Reading a helical patch: nanobody mutations against a Dabb family protein

A lone tryptophan sits in a loop at the edge of this binding site, a broad aromatic surface beside a helical stretch studded with acids and lysines. It belongs to a Dabb family protein from Bacteroidota, and the binder facing it is a nanobody. Every structure here is modelled, and every verdict on binding comes from a computer's scoring of those models, not from an experiment.

The target's sequence: MPSEQLPATKKSTDMKEPFVHAVYFWLKEPENLEARKKFEASIKAFIQQSAYVRSSHIGTPAPTSRPVIDSSYSYSLVVTFDSKEDQDKYQEEPVHLKFIEECKELWEKVVVYDSIVLGNEK
The starting nanobody: QVQLQESGGGLVQAGGSLRLSCKASGILVSINFMTWYRQAPGKERELVALIHYTGGIDTVDSVKGRFTISRDNVQNTVYLEMNNLKPEDTAVYYCNAFSWETLKSYWGQGTQVTVSS

Predicted starting complex, target first:
């Protein structure tokens, strides 16, 4: 009798997209509800309308407290792209420029981390 | 220190053209977010056109096809070409630079554009 094949236990947890664009925003007035409402509406509309964003996560600091955790930001945006070229096109999109125009006066600090999947050539 | 100097405003008849210039110092137009705004008497300041360092541009619908924003990175200057001007374009025009380094906006003093019918 043929032996049963053991089920494959390997599961990829890698993102499909090789390029990750992570942005952290600090608002000038992080407790100002009107500023928060404006920022949230603007960033959601922008990401929803982008032709190049493949996956997105818009968030606030999670309730974690280890010493290495920086939870001082107001909002995070993590988006993925098929390539650096698509990220460059995303930067030029009218919806992205509109987001900057609407929100630039709200920002105290912005930090960007762009990364490419390990093993890809630049 | 950052300074923005607008020029090129004046009085023009409807249907005419003007080119506004915004000469920047202490900030590079080539790597920042540059915007033209205008403010008519009794009205709030409104966006006209913008250019991002990536070369992306946008203009508001009311001036689309008539106004064009551009820049000269060598002269460190942003332009607003205004064609087919209408009386409703009458306003003080302001240049704004938003610095990605400081996250601050810097404003010029404004230049008056008056369009007579």
């Amino acid at each position: 009798m043929p032996s049963e094949q053991l089920p494959a236990t390997k599961k990829s947890t890698d993102m499909k997209e090789p390029f990750v664009h992570a942005v952290y925003f600090w608002l000038k007035e992080p407790e100002n509800l009107e500023a928060r409402k404006k920022f949230e509406a603007s960033i959601k509309a922008f990401i929803q309308q982008s032709a190049y964003v493949r996956s997105s996560h818009i968030g606030t600091p999670a309730p974690t407290s280890r010493p290495v955790i920086d939870s001082s930001y107001s909002y995070s945006l993590v988006v993925t792209f098929d390539s650096k070229e698509d990220q460059d096109k995303y930067q030029e999109e009218p919806v992205h420029l509109k987001f900057i125009e609407e929100c630039k006066e709200l920002w105290e600090k912005v930090v960007v981390y762009d990364s490419i999947v390990l093993g890809n050539e630049k | 220190q950052v300074q923005l100097q607008e020029s090129g405003g004046g009085l023009v008849q409807a249907g005419g053209s003007l080119r506004l210039s915004c000469k920047a110092s202490g900030i590079l137009v080539s790597i920042n977010f540059m915007t033209w705004y205008r403010q008519a008497p009794g009205k709030e300041r409104e966006l006209v056109a913008l250019i991002h360092y990536t070369g992306g541009i946008d203009t508001v619908d009311s001036v689309k096809g008539r106004f064009t924003i551009s820049r000269d990175n060598v002269q460190n200057t942003v332009y607003l070409e205004m064609n087919n001007l209408k009386p409703e374009d009458t306003a003080v025009y302001y240049c704004n630079a938003f610095s990605w380094e400081t996250l601050k906006s810097y404003w010029g003093q404004g230049t008056q554009v008056t369009v007579s019918s």

Residues are numbered sequentially along each chain. The tryptophan is the target's W107. Before it come the helical residues, among them L97 and I100, which are greasy, E92, E101 and E105, which are negative, and K104, which is positive. After it, E108, K109 and V110 lie in a strand.

The nanobody meets this surface with all three of its loops. In CDR1, F33 lies against the target's L97, I100, E101 and K104. In CDR2, L50 and H52 cover L97, while T54 reaches E92. In CDR3, F98 and W100 both touch W107, L103 rests on K109 and V110, and N96 and S105 hydrogen-bond to K104 and E105. From the framework, Y37 and L47 contact E101. Each design below is compared with the reference, meaning the best design so far.

1. What happens if the small threonine in CDR2 becomes a tyrosine, T54Y? The design is predicted to bind far worse, so the starting nanobody stays the reference. T54 had been packing against the target's E92; with Y54, the model can't settle on a pose it trusts. Tyrosine is much larger than threonine, and this version of the loop may have no good place for it.

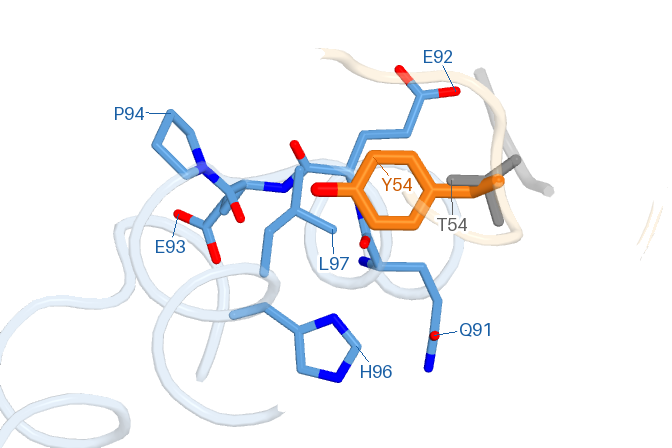
Close-up of T54Y, laid onto the earlier design's pose, with the old side chain in gray, the new one in orange and target residues including Q91, E92 and L97 in blue. Each close-up shows one of several predicted models, with close polar atoms joined by dashes; only those that persist from model to model count as bonds in the text.

2. Can CDR2 take an acid while CDR3 swaps one greasy side chain for another, L50D + L103M? This pair is predicted to bind far worse, and the reference is unchanged. L50 had covered the target's L97, and L103 had rested on K109 and V110; no reliable pose remains for either replacement. A likely reason is that aspartate sets a negative charge against a greasy leucine, though the pair can't show how much L103M contributes.

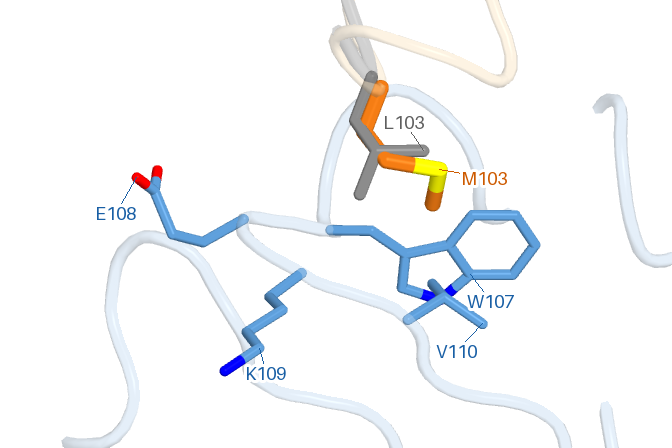
Close-up of L103M, laid onto the earlier design's pose, near the target's W107, E108, K109 and V110.

3. Would tyrosines serve in both CDR2 and CDR3, H52Y + F98Y? Predicted binding drops a long way, and neither mutation is kept. H52 had packed on the target's L97 and I100, and F98 on K104 and W107. The modelled complex loses its confident placement, so there are no new contacts to compare. Both changes add a polar hydroxyl where the old side chains touched mostly greasy or aromatic surface, which may be part of the trouble, but the two are not separated.

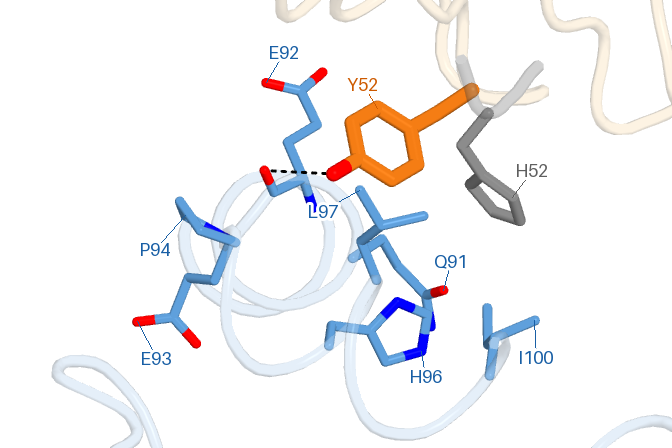
Close-up of H52Y, with target residues including Q91, E92, L97 and I100.

4. What if CDR1 gains a negative charge while CDR3 gains a larger aromatic, F33E + F98W? The design is predicted to bind far worse, and the reference holds. F33 had spread over the target's L97, I100, E101 and K104, and F98 had covered K104 and W107. With both changed, the model offers no dependable pose. Glutamate would bring its charge close to E101, which is also negative, and that probably hurts; the share owed to F98W is unknown.

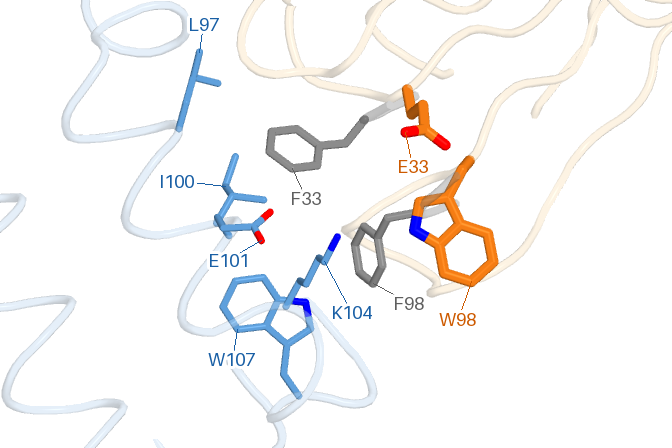
Close-up of F33E and F98W, with the target's L97, I100, E101, K104 and W107.

5. How does the nanobody respond to an acid in CDR1 and one extra methyl group in CDR2, I31E + G56A? It is predicted to bind better, and both mutations are carried forward in a new reference. Residue 31 makes no steady contact with the target before or after. G56 had only grazed E92 and L97, whereas A56 packs against E92. The added methyl gives the loop a little more to touch with, a plausible source of the gain, but the effect of I31E was not tested alone.

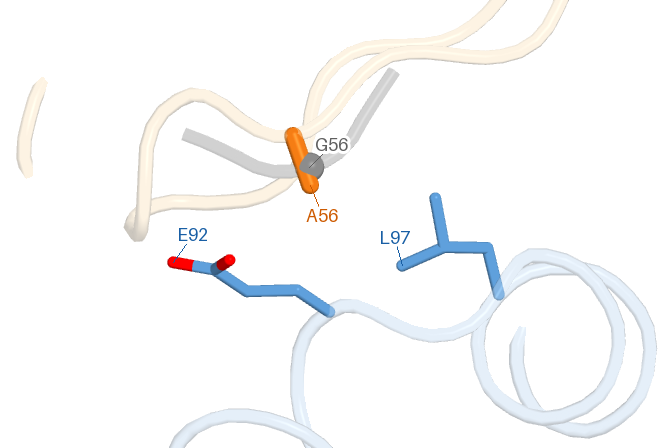
Close-up of G56A, with the target's E92 and L97.

6. Could a bigger greasy residue in CDR2 go together with an acid in CDR3, L50F + N96D? Predicted binding is far worse, so the reference does not move. L50 had sat on the target's L97 and E101, and N96 had hydrogen-bonded to K104. No trustworthy pose comes out. An aspartate near a lysine sounds favorable on charge alone, so the contacts don't explain the result; the larger ring at position 50 may crowd the site, but that is a guess.

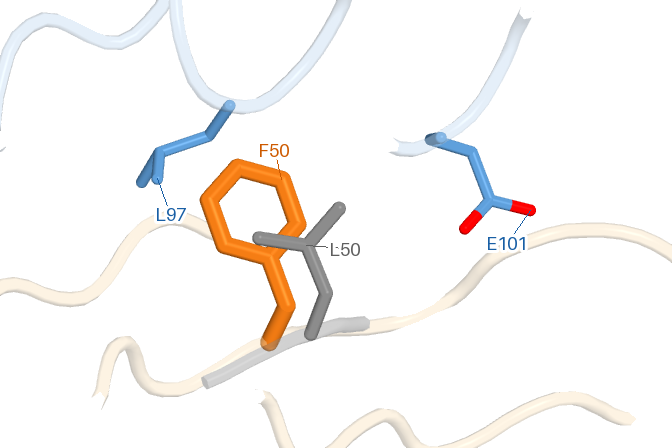
Close-up of L50F, with the target's L97 and E101.

7. What if CDR1 gives up its ring while CDR3 gains one, F33G + L103F? This design is predicted to bind far worse, and both mutations are dropped. G33 has no steady contact with the target, where F33 had touched L97, I100, E101 and K104. F103 does well by itself: it packs on I100, W107 and V110, and its backbone hydrogen-bonds to W107. Yet the whole pose shifts, and L50, H52 and A56 each lose a packing contact. Glycine has no side chain to fill the space F33 held, which may be what unsettles the fit.

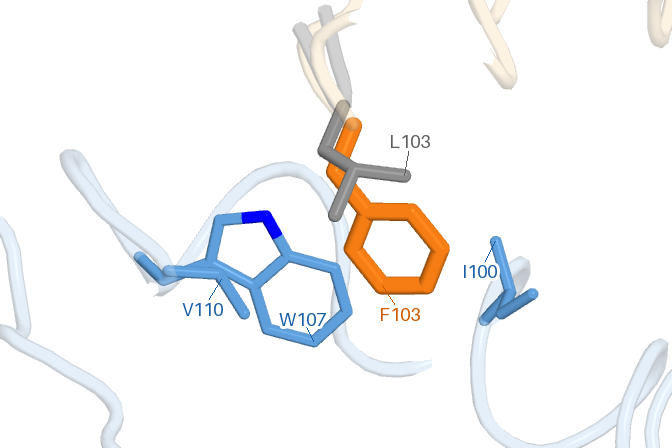
Close-up of L103F, with the old binder laid onto the new pose, beside the target's I100, W107 and V110.

8. Does it help to make CDR2 greasier and give CDR3 a positive charge, Y53L + S105R? The pair is predicted to bind far worse, and the reference stands. Y53 had only brushed the target's Q91, while S105 had hydrogen-bonded to E105. Neither new residue has a confident position. Arginine should like a glutamate, but it is much bulkier than serine and the positive K104 is close by, so the swap may cost more than it offers. The pairing leaves Y53L's part open.

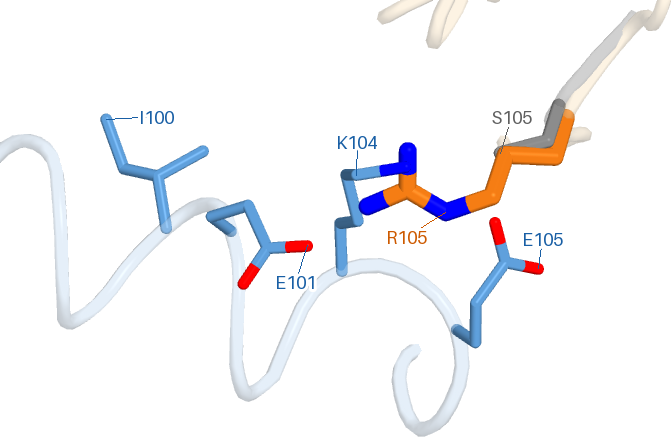
Close-up of S105R, laid onto the earlier design's pose, with the target's I100, E101, K104 and E105.

9. What does a smaller polar residue do in the middle of CDR2, H52N? The nanobody is predicted to bind better, and N52 joins the reference. H52 had packed on the target's L97 and I100; N52 keeps only L97. In exchange, the neighboring A56 now packs on L97 as well. Asparagine is less bulky than histidine, which may let the loop sit more snugly. As the only change, H52N can be credited with the predicted gain.

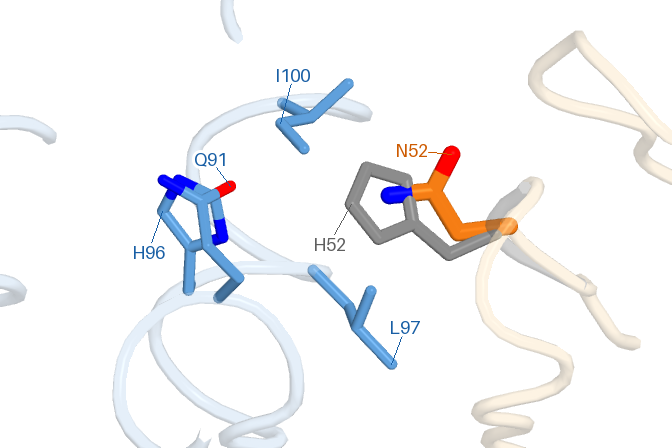
Close-up of H52N, with the target's Q91, H96, L97 and I100.

10. Is a single added hydroxyl in CDR1 useful, F33Y? It is predicted to make binding far worse, and F33 stays. Y33 still packs on the target's I100, E101 and K104, and even gains a hydrogen bond to E101. The one listed loss is L50's packing on E101. These contacts don't account for so large a drop; perhaps the polar hydroxyl pays a price in this partly greasy spot that a contact list can't show.

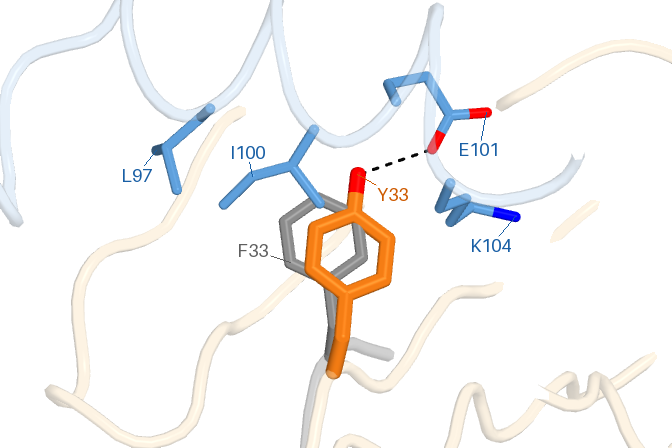
Close-up of F33Y, with the target's L97, I100, E101 and K104.

11. What if tyrosine goes in at position 54 of CDR2 together with a more polar residue three places on, T54Y + I57T? The pair is predicted to bind better, and both mutations enter the reference. T54 had touched only the target's E92; Y54 packs on D88, Q91 and E92 and hydrogen-bonds to D88. Nearby, the N52 side chain now hydrogen-bonds to the backbone of Q91. Residue 57 barely grazes L97 either way. Tyrosine's ring and hydroxyl suit this polar stretch. T54Y failed in the first design, but the loop has changed since, and whether I57T or the earlier mutations make the difference is not settled.

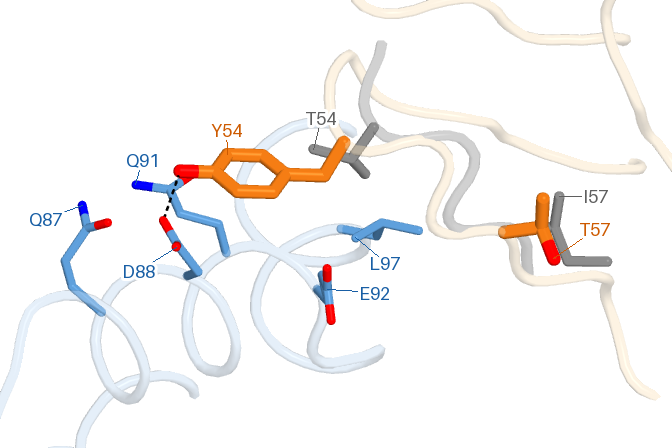
Close-up of T54Y and I57T, with the target's Q87, D88, Q91, E92 and L97.

12. Can a long, positive side chain replace the asparagine in CDR2, N52K? This design is predicted to bind far worse, and N52 remains. N52 had been hydrogen-bonding to the backbone of the target's Q91; with K52 the model has no pose it is sure of. Acids such as E92 are close, so charge alone would not predict failure. Lysine's greater length is the likelier problem.

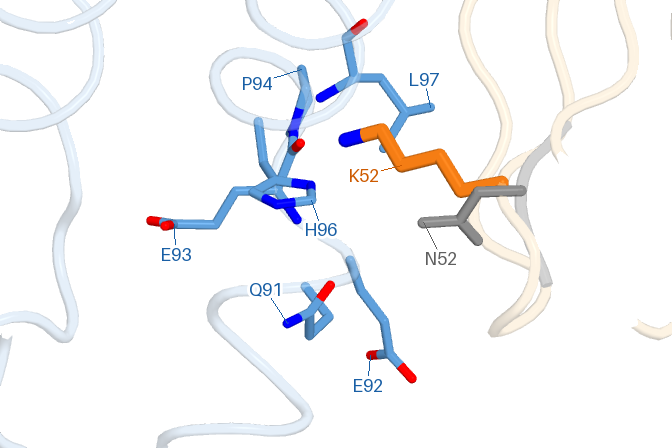
Close-up of N52K, laid onto the earlier design's pose, with target residues including Q91, E92, E93 and L97.

13. Would a shorter polar residue do the same job there, N52S? It is predicted to bind worse, though the drop is smaller than for lysine, and the reference is kept. S52 loses the hydrogen bond to the backbone of the target's Q91 and only skims L97. The neighbors suffer too: Y53 loses its hydrogen bond to Q91, and Y54 loses its hydrogen bond to D88 and its packing there. Serine is probably too short to hold what asparagine holds.

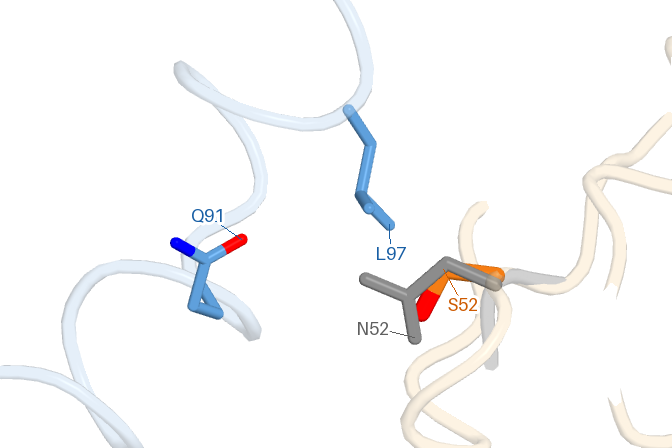
Close-up of N52S, with the target's Q91 and L97.

14. Does tyrosine in CDR1 fare differently when CDR2 gains a large ring, F33Y + A56F? Predicted binding is far worse, and neither mutation is adopted. F33 had packed on the target's L97, I100 and E101, and A56 on E92 and L97. This time the model reaches no firm pose. Phenylalanine is far bulkier than alanine and may crowd the loop, while F33Y had already scored badly alone.

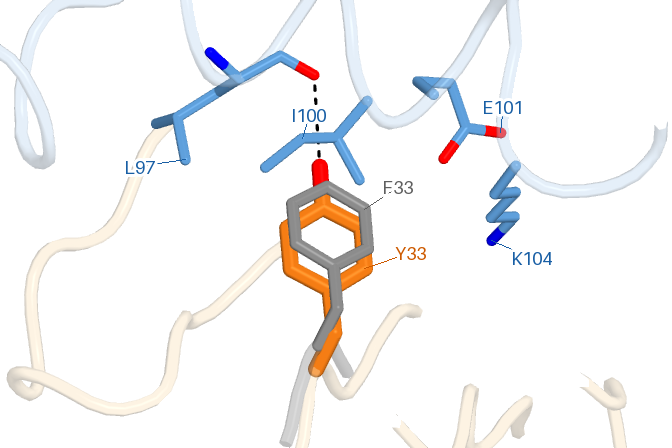
Close-up of F33Y, with the target's L97, I100, E101 and K104.

15. What if the aromatics trade sizes, larger in CDR1 and smaller in CDR3, F33W + W100F? The design is predicted to bind worse, and the reference is retained. W33 keeps F33's contacts with the target's L97, I100 and E101, then adds K104 and a hydrogen bond to E101. F100 still packs on I100 and W107. The losses are elsewhere: Y37 no longer packs on E101, N96 loses its hydrogen bond to K104, and F98 comes off W107. The larger tryptophan may push its neighbors aside, but W100F could share the blame.

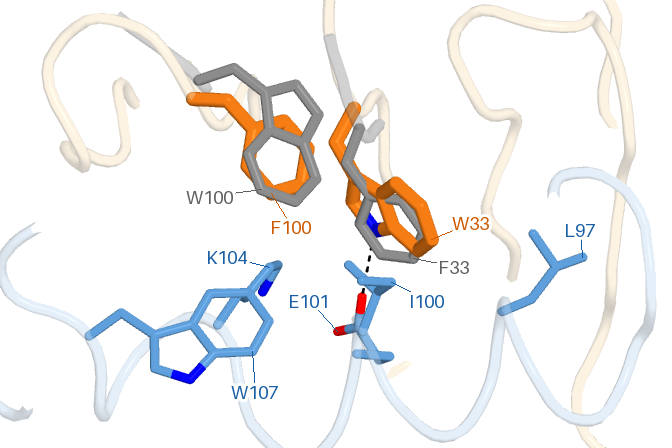
Close-up of F33W and W100F, with the target's L97, I100, E101, K104 and W107.

16. Finally, can CDR1 manage with a greasy residue that has no ring while CDR2 returns to isoleucine, F33L + T57I? The pair is predicted to bind worse, and neither change is kept. F33 had packed on the target's L97, I100 and E101; L33 merely grazes I100 and K104. Residue 57 barely touches L97 in both versions. Leucine is smaller and lacks the flat ring, so F33L looks the likelier cause, though T57I was not tested alone.

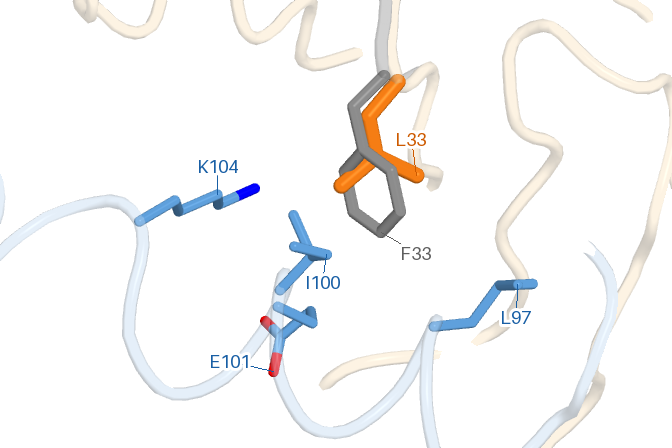
Close-up of F33L, with the target's L97, I100, E101 and K104.

The best design is therefore the one reached with T54Y + I57T. It carries I31E, H52N, T54Y, G56A and I57T, and is predicted to bind far better than the starting nanobody, through an interface the model places with confidence.

The final nanobody: QVQLQESGGGLVQAGGSLRLSCKASGILVSENFMTWYRQAPGKERELVALINYYGATDTVDSVKGRFTISRDNVQNTVYLEMNNLKPEDTAVYYCNAFSWETLKSYWGQGTQVTVSS

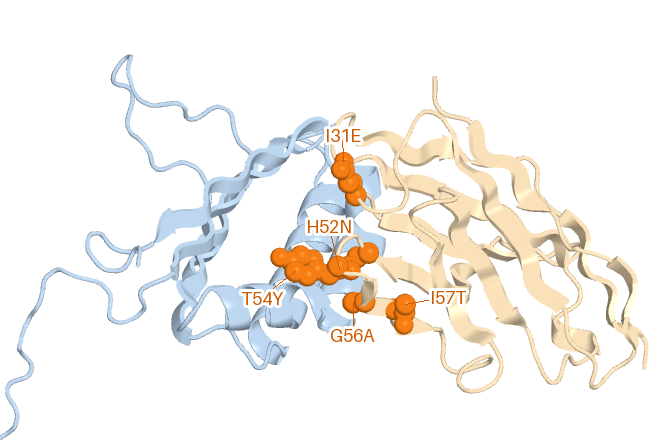
The whole final complex, with the target in pale blue, the binder in pale orange, and the side chains that differ from the start as orange spheres.

What does this target want from a binder? The predictions favor an aromatic, uncharged anchor at position 33, against L97, I100 and E101. Phenylalanine beat tyrosine in a direct test, and glutamate, glycine, tryptophan and leucine all did worse in pairs. At position 52 they favor asparagine, long enough to hydrogen-bond to the backbone of Q91 but not bulky: lysine and serine each fell short alone, and tyrosine failed in a pair.

Around that asparagine, tyrosine at 54 can reach D88, Q91 and E92, but only in the right setting, since it failed on the original loop. Alanine at 56 looks like a good size, with phenylalanine there part of a failed pair. Leucine at 50 suits L97 and E101; aspartate and phenylalanine both appeared in losing pairs.

In CDR3, the safest course is to keep N96 and S105 for their hydrogen bonds to K104 and E105, F98 and W100 for their aromatic cover of W107, and L103 for its greasy contact with V110. Every change tried at these positions came in a losing pair, so the evidence is suggestive, not proof. What to avoid, on these predictions, is a charge in the greasy center, extra bulk in a tight loop, and the assumption that a new hydrogen bond must pay for itself: F33Y gained one and was still predicted to bind far worse.